The target is a winged helix-turn-helix domain-containing protein from Halobacteria. Its site combines acidic helix surfaces with exposed aromatic side chains and a short stretch of strand.

Target sequence: MSRKPARWMCTLDERILEHLSEDPWSTPKYMSRAIKLTASRGRVEERCLMLSQVGLIAPIFNDSNMYEITGEGEEYLDGELDAENRPRPSPRARQDR

The binder is an antibody Fv, with heavy (HC) and light (LC) chains each numbered sequentially.

Starting design: VH: EVQLQESGPSLVKPSQTLSLTCSVTGDSITNRAWSWIRKFPGNKLEYMGYISISGIPFYHPSLKSRISITRDTSKNQHYLQLSSVTTEDTATYYCANTRLDYWGEGTLVTVSA VL: DIVLTQSPATLSVTPGDSVSLSCRASQSVNEYLHWYQQKSHESPRLLIKYISLRASGIPSRFSGSGSGTDFTLSINSVETEDFGMYFCQQRSGMQFTFGGGTKLEIK

Computed backbone of the complex, before any changes:
Amino acid sequence: MSRKPARWMCTLDERILEHLSEDPWSTPKYMSRAIKLTASRGRVEERCLMLSQVGLIAPIFNDSNMYEITGEGEEYLDGELDAENRPRPSPRARQDR
Amino acid sequence: EVQLQESGPSLVKPSQTLSLTCSVTGDSITNRAWSWIRKFPGNKLEYMGYISISGIPFYHPSLKSRISITRDTSKNQHYLQLSSVTTEDTATYYCANTRLDYWGEGTLVTVSA
Amino acid sequence: DIVLTQSPATLSVTPGDSVSLSCRASQSVNEYLHWYQQKSHESPRLLIKYISLRASGIPSRFSGSGSGTDFTLSINSVETEDFGMYFCQQRSGMQFTFGGGTKLEIK
Repeated sequence: MSRKPARWMCTLDERILEHLSEDPWSTPKYMSRAIKLTASRGRVEERCLMLSQVGLIAPIFNDSNMYEITGEGEEYLDGELDAENRPRPSPRARQDR
Repeated sequence: EVQLQESGPSLVKPSQTLSLTCSVTGDSITNRAWSWIRKFPGNKLEYMGYISISGIPFYHPSLKSRISITRDTSKNQHYLQLSSVTTEDTATYYCANTRLDYWGEGTLVTVSA
Repeated sequence: DIVLTQSPATLSVTPGDSVSLSCRASQSVNEYLHWYQQKSHESPRLLIKYISLRASGIPSRFSGSGSGTDFTLSINSVETEDFGMYFCQQRSGMQFTFGGGTKLEIK
């Protein structure tokens, strides 16, 4: 099935989810080097915070910068989850963490 | 379609190094993280470790002094080395992706004097 | 290490019976609990991921449930092809561990 992205999502989000589906535990620093799309560590970190707010990925511990994909993230990649019909992330929330 | 095949010696003597190759077809090994798992007599499964997409290994703590997982991207192969083997290392060895939804057929390795 | 304890060790049933296999974790694994089937002379096969999501190609008679530390694999109306070993597996806290397995055999 085709994926059903939300309007706030970008190409880098797709690469992050795909990476985490195949490599179980990664940091933004690691992913910025491993993903075949040019993106800074800071840009990857920003997208990870947004993807985590909506439950498509999660930190492995509270306040960890190491992430893993969730079951909902897997459903998104498989086209089984409609990301547009979910609460969108808030950029200001990452500043509190 | 991704396919994995283990190869290597079926008999290894105690104190030697067990060395296995996983040959991958249908995908580049740089697109996934790859794992080694073994099944002991008595049907117990043990996850041994994996090598990340960037080539960084992760090992089960009980094995970390004896295990090495490496890869050769030009041959599209992953490798397992387990040093100082004993008869307790007798098992069927599998390679798999880290999601564990693609598995090789497994190869039995017997450690015997 | 996180220990997964599966029960029963062996379950003898007649085709058509419905069964439940238990997996209990020594501490919470959140949603990161998966189920595998291994038939004789075959490699393990992923059945259920993230507690309840069926893997591709898995029949709907297989279902998973549970939360926290207590998990169940249910097989509704066992078929002859379903006999074999069933393992739970977790990937929480950078640990990969398997349960000891449940053997599903014909009565």

All structures and effects here come from computation, and none from experiment. Each variant is compared with the baseline, the best design so far.

LC Tyr50Arg replaces a CDR-L2 ring that rests on the target's Thr70, Gly71 and Glu74. Predicted affinity decreases sharply, and no reliable binding pose emerges. Despite the nearby acid, a flexible cation is probably no substitute for a flat ring against this helix.

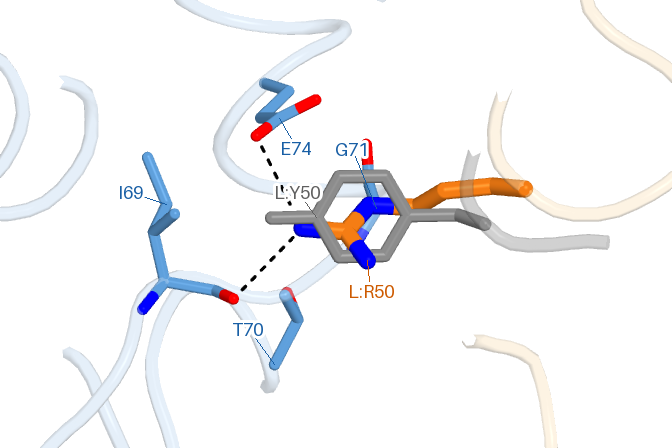
LC Tyr50Arg near target Thr70, Gly71 and Glu74, with the old side chain gray, the new one orange and target residues blue. Each close-up shows one of several predicted models, with close polar atoms joined by dashes; the text follows the consensus of the predictions, so the two can differ.

LC Lys49Thr changes a framework lysine that forms salt bridges with the target's Glu74 and Asp78. The variant is a much poorer predicted binder and cannot be placed with confidence. Threonine likely lacks the reach and charge these acids call for.

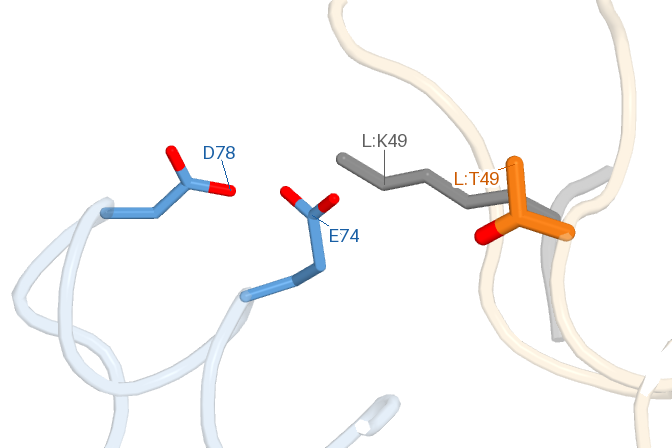
LC Lys49Thr, laid onto the baseline pose, with target Glu74 and Asp78.

LC Lys49Glu reverses the charge facing those same acids. It is far inferior by the score, again with an uncertain pose. Repulsion plausibly takes the place of attraction.

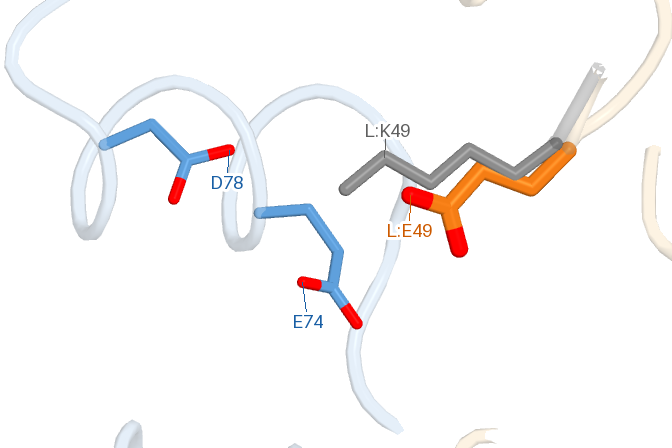
LC Lys49Glu, laid onto the baseline pose, with target Glu74 and Asp78.

HC Ile56Glu alters a CDR-H2 residue lying against the target's Tyr30. Predicted affinity increases, and this becomes the baseline. Glu56 makes no consistent contact, while HC Arg99 gains a hydrogen bond to the target's Ser21 backbone and HC Arg32 stops packing against Glu22. These shifts do not clearly explain the gain.

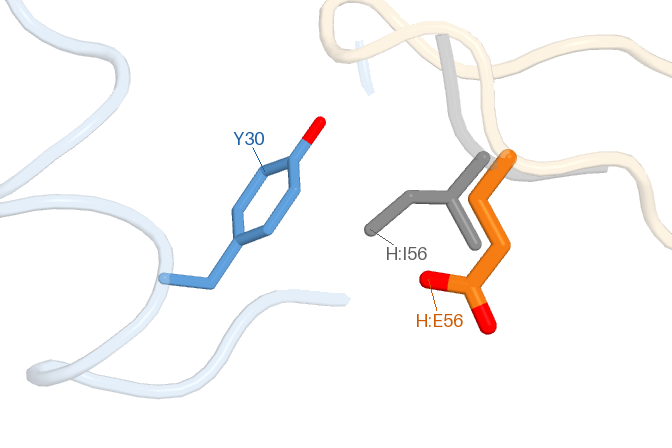
HC Ile56Glu beside target Tyr30.

LC Phe96Lys exchanges a CDR-L3 ring that contacts the target's Trp25. The result is a far poorer predicted binder with no dependable pose. Lysine probably loses the aromatic packing and brings charge into a nonpolar spot.

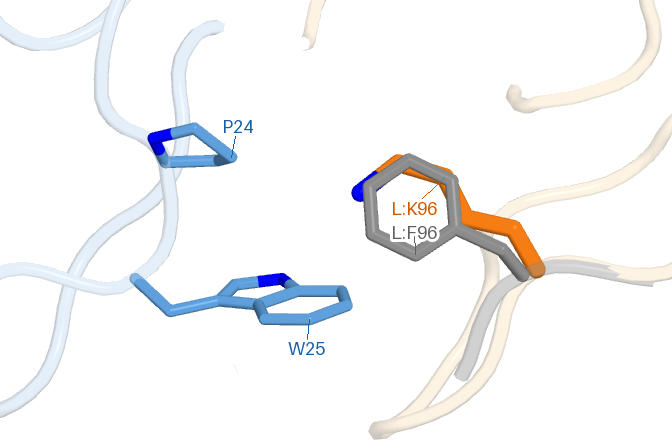
LC Phe96Lys with target Pro24 and Trp25.

LC Asn30Arg lengthens a CDR-L1 residue that has no stable contact with the target. The variant is superior by the score and is carried forward. Arg30 forms a salt bridge with the target's Glu68 and a hydrogen bond to the Ile60 backbone, which apparently outweigh LC Met94 leaving Ile60.

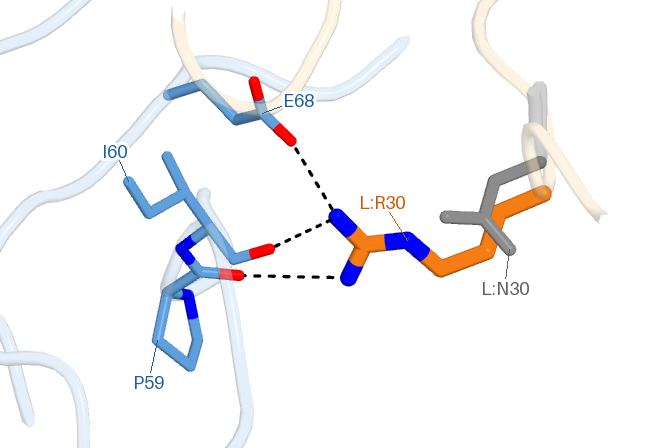
LC Asn30Arg with target Pro59, Ile60 and Glu68.

HC Arg99Gln neutralizes a CDR-H3 residue that contacts the target's Ser21 and pairs with Glu22 and Glu74. Predicted affinity decreases steeply. Glutamine keeps the Ser21 contacts but not the salt bridges, and LC Lys49 also loses Glu74. Positive charge therefore seems to matter here.

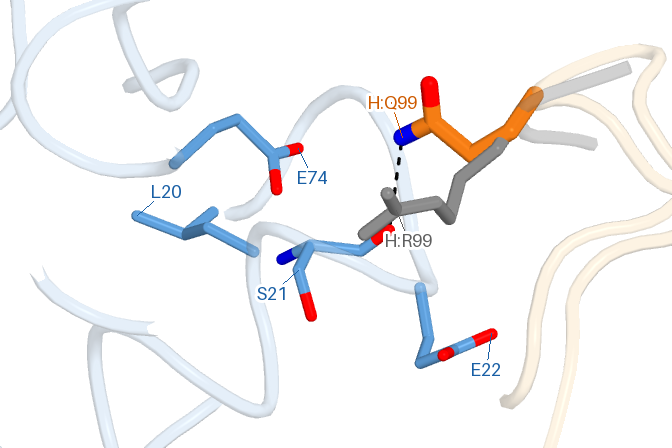
HC Arg99Gln with target Ser21, Glu22 and Glu74.

The next variant is HC Arg32Lys + HC Tyr50Arg + LC Arg30Pro + LC Glu31Asp. In order, the old residues contact the target at Glu22; Pro24 and Trp25; Ile60 and Glu68; and Thr70 and Gly71. By the score, it is far inferior. Lys32 loses the salt bridge, Arg50 only grazes the target, Pro30 disengages, and Asp31 keeps just the Gly71 hydrogen bond. The cost cannot be assigned to any single mutation.

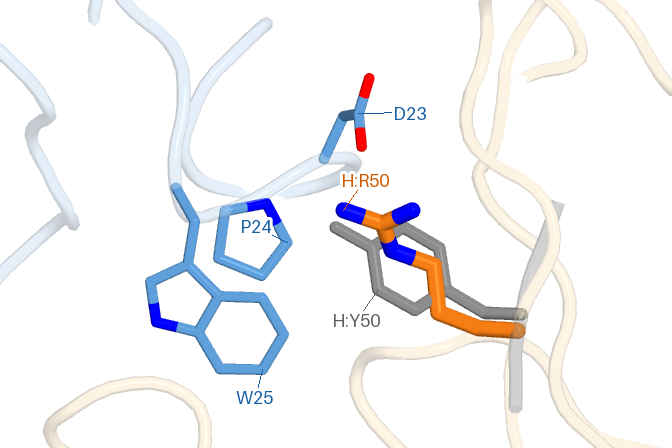
HC Tyr50Arg with target Asp23, Pro24 and Trp25.

LC Lys49Asn puts a neutral amide in place of the lysine paired with the target's Glu74 and Asp78. This is a much poorer predicted binder. Asn49 makes no lasting contact, and LC Tyr50 loses a hydrogen bond to Glu74. Together with threonine and glutamate, it suggests that the position needs a long cation.

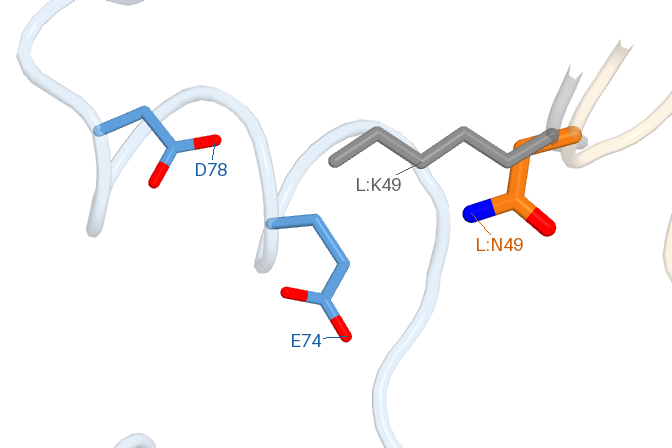
LC Lys49Asn with target Glu74 and Asp78.

HC Arg99Lys + LC Tyr32Arg + LC Leu53Gln + LC Ser92Ala changes the arginine spanning the target's Ser21, Glu22 and Glu74, a leucine on Gly71 and Glu75, and a tyrosine and serine at Glu68. Predicted affinity decreases. Lys99 keeps Ser21 and Glu74 but loses Glu22, Gln53 stays on Gly71 and Glu75, and Ala92 loses its hydrogen bond. LC Arg32 pairs with Glu68 while LC Arg30 gives it up, so the new charge may merely displace an existing one.

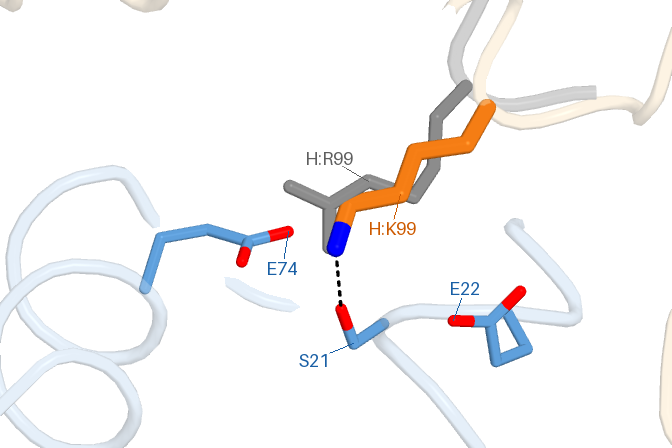
HC Arg99Lys with target Ser21, Glu22 and Glu74.

HC Arg32Ser + Ala33Gly + Ser54Tyr + Arg99Gly replaces residues that engage the target's Ser21, Glu22, Asp23, Tyr30 and Glu74. The variant is far inferior by the score, and its pose is unresolved. Removing the arginines around Glu22 is a plausible cause, though no mutation is isolated.

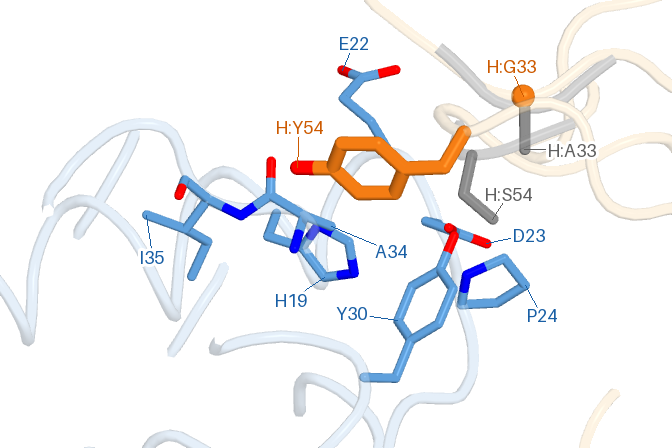
HC Ser54Tyr and Ala33Gly, laid onto the baseline pose, with target Glu22, Asp23, Tyr30 and Ala34.

LC Arg30Ser shortens the side chain that reaches the target's Ile60 backbone and Glu68. It gives a poorer predicted binder. Serine holds neither contact, supporting the inference that arginine helps through length and charge.

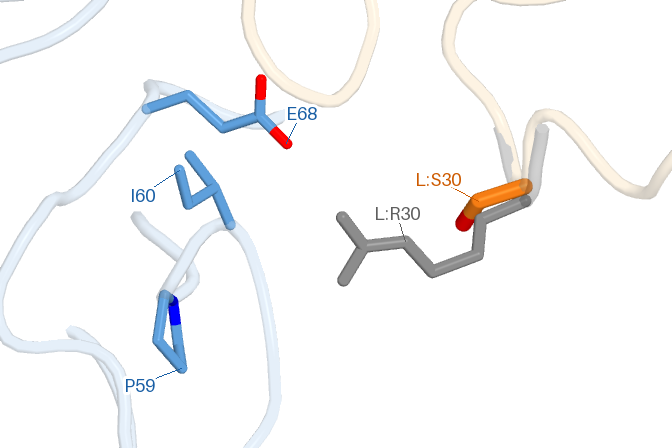
LC Arg30Ser with target Pro59, Ile60 and Glu68.

HC Ser54Val replaces a CDR-H2 serine that packs against and hydrogen-bonds to the target's Tyr30. Predicted affinity is essentially unchanged, so the baseline stays. Valine keeps the backbone hydrogen bond and packing but trades the hydroxyl's bond for contact with Ala34, while HC Glu56 pairs with the target's Arg33. Gains and losses appear to cancel.

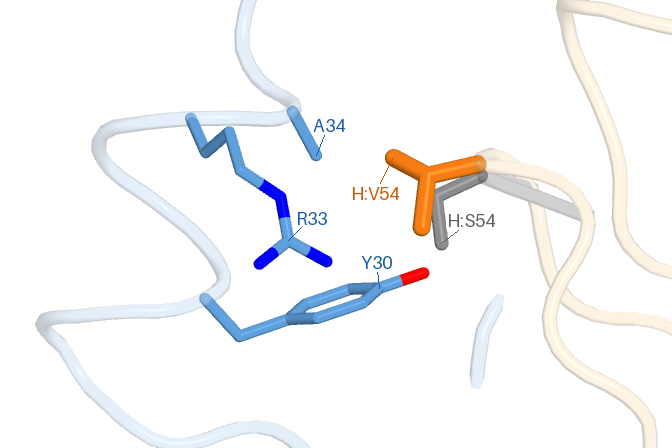
HC Ser54Val with target Tyr30, Arg33 and Ala34.

LC Gly93Asn adds a side chain where the CDR-L3 backbone hydrogen-bonds to the target's Glu68. The variant is inferior by the score. That bond disappears and Asn93 only brushes the target's Trp25, while HC Tyr50 leaves Trp25 and LC Met94 leaves Met66. Glycine may permit a loop shape that asparagine disturbs.

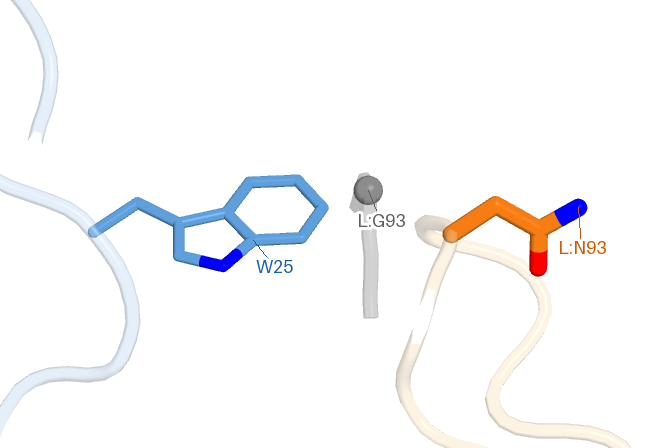
LC Gly93Asn near target Trp25, with the old binder laid onto the new pose.

In HC Arg32Thr + HC Ile53Leu + LC Arg30Ser + LC Tyr50Pro, the HC residues being replaced contact the target's Glu22 and Asp23, and the LC residues contact Ile60, Glu68, Ile69 through Gly71, and Glu74. Predicted affinity decreases greatly, leaving no trustworthy pose. Arg30Ser is unfavorable alone, and losing the Tyr50 ring and the Arg32 charge may add to the cost.

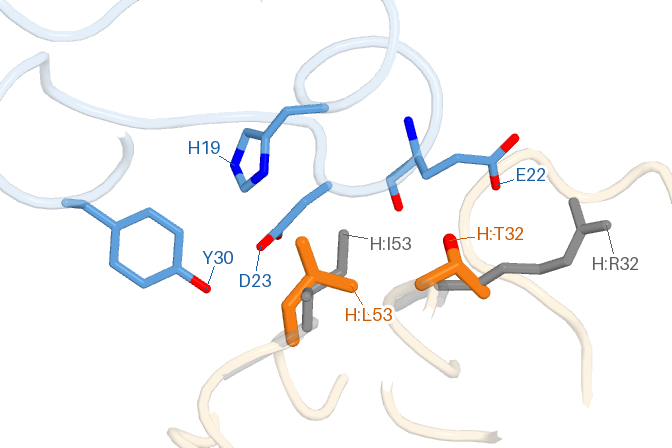
HC Ile53Leu and Arg32Thr, laid onto the baseline pose, with target His19, Glu22, Asp23 and Tyr30.

HC Ser52Ala + LC Lys49Ser + LC Tyr50Phe + LC Phe96Trp alters, respectively, contacts with the target's Tyr30; Glu74 and Asp78; Ile69 through Gly71 and Glu74; and Trp25. It is a far poorer predicted binder. Phe50 and Trp96 still pack, but the hydrogen bonds of the old Ser52 and Tyr50 vanish and Ser49 is out of contact. Given the single mutations at position 49, the missing lysine could be explanation enough.

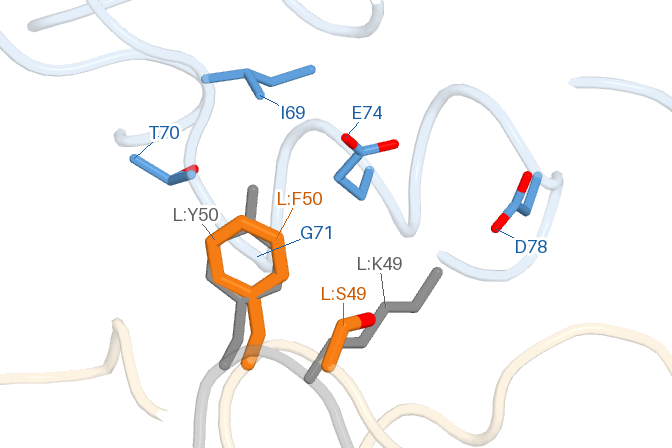
LC Tyr50Phe and Lys49Ser with target Thr70, Gly71, Glu74 and Asp78.

HC Ser54Leu + HC Arg99Lys + HC Asp101Asn + LC Leu53Arg changes the serine on the target's Tyr30, the arginine at Ser21, Glu22 and Glu74, an aspartate with no stable contact, and the leucine on Gly71 and Glu75. Predicted affinity increases, making this the baseline. Arg53 forms salt bridges with Glu75, Asp78 and Glu80, and Leu54 lies across Tyr30, Arg33 and Ala34. Lys99 retains Ser21 and Glu74, Asn101 stays out of contact, and LC Lys49 keeps only Asp78. Added charge pairing and packing are likely contributors, but their shares cannot be separated.

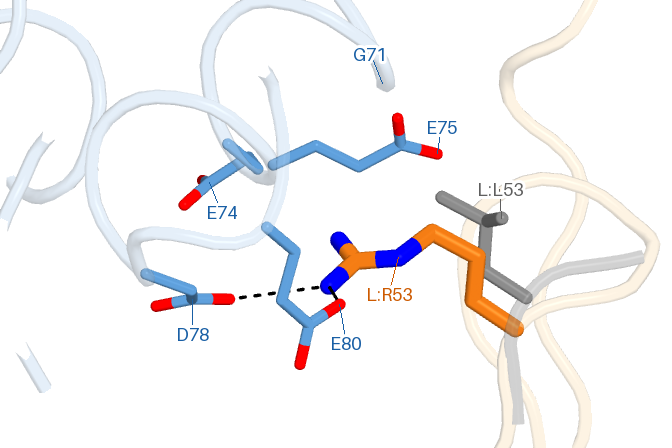
LC Leu53Arg with target Glu74, Glu75, Asp78 and Glu80.

This last baseline is the best design overall, with a confidently modelled interface, and is a far better predicted binder than the start. It carries HC Ser54Leu + Ile56Glu + Arg99Lys + Asp101Asn and LC Asn30Arg + Leu53Arg.

Final design: VH: EVQLQESGPSLVKPSQTLSLTCSVTGDSITNRAWSWIRKFPGNKLEYMGYISILGEPFYHPSLKSRISITRDTSKNQHYLQLSSVTTEDTATYYCANTKLNYWGEGTLVTVSA VL: DIVLTQSPATLSVTPGDSVSLSCRASQSVREYLHWYQQKSHESPRLLIKYISRRASGIPSRFSGSGSGTDFTLSINSVETEDFGMYFCQQRSGMQFTFGGGTKLEIK

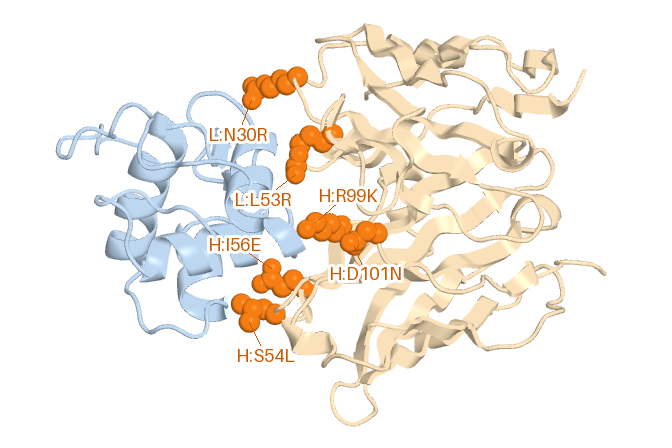
The final complex, with the target pale blue, the binder pale orange and side chains that differ from the start as orange spheres.

The predictions favor long cations facing the target's acids: LC Lys49 at Asp78, arginine or lysine at HC 99 near Glu74 and, on less direct evidence, HC Arg32 at Glu22 and LC Arg53 at Glu75, Asp78 and Glu80. LC Arg30 is also preferred to asparagine or serine, although its contacts are not evident in the final model.

They equally favor rings at LC 50, against the target's Thr70, Gly71 and Glu74, and at LC 96, which joins HC Tyr50 around Trp25. Glycine suits LC 93. Near the target's Tyr30 and Arg33, HC 54 tolerates a nonpolar side chain and HC 56 benefits from glutamate. The changes to avoid are removing the positive charge at LC 49 or HC 99 and trading the packing rings for cations, even on so acidic a surface.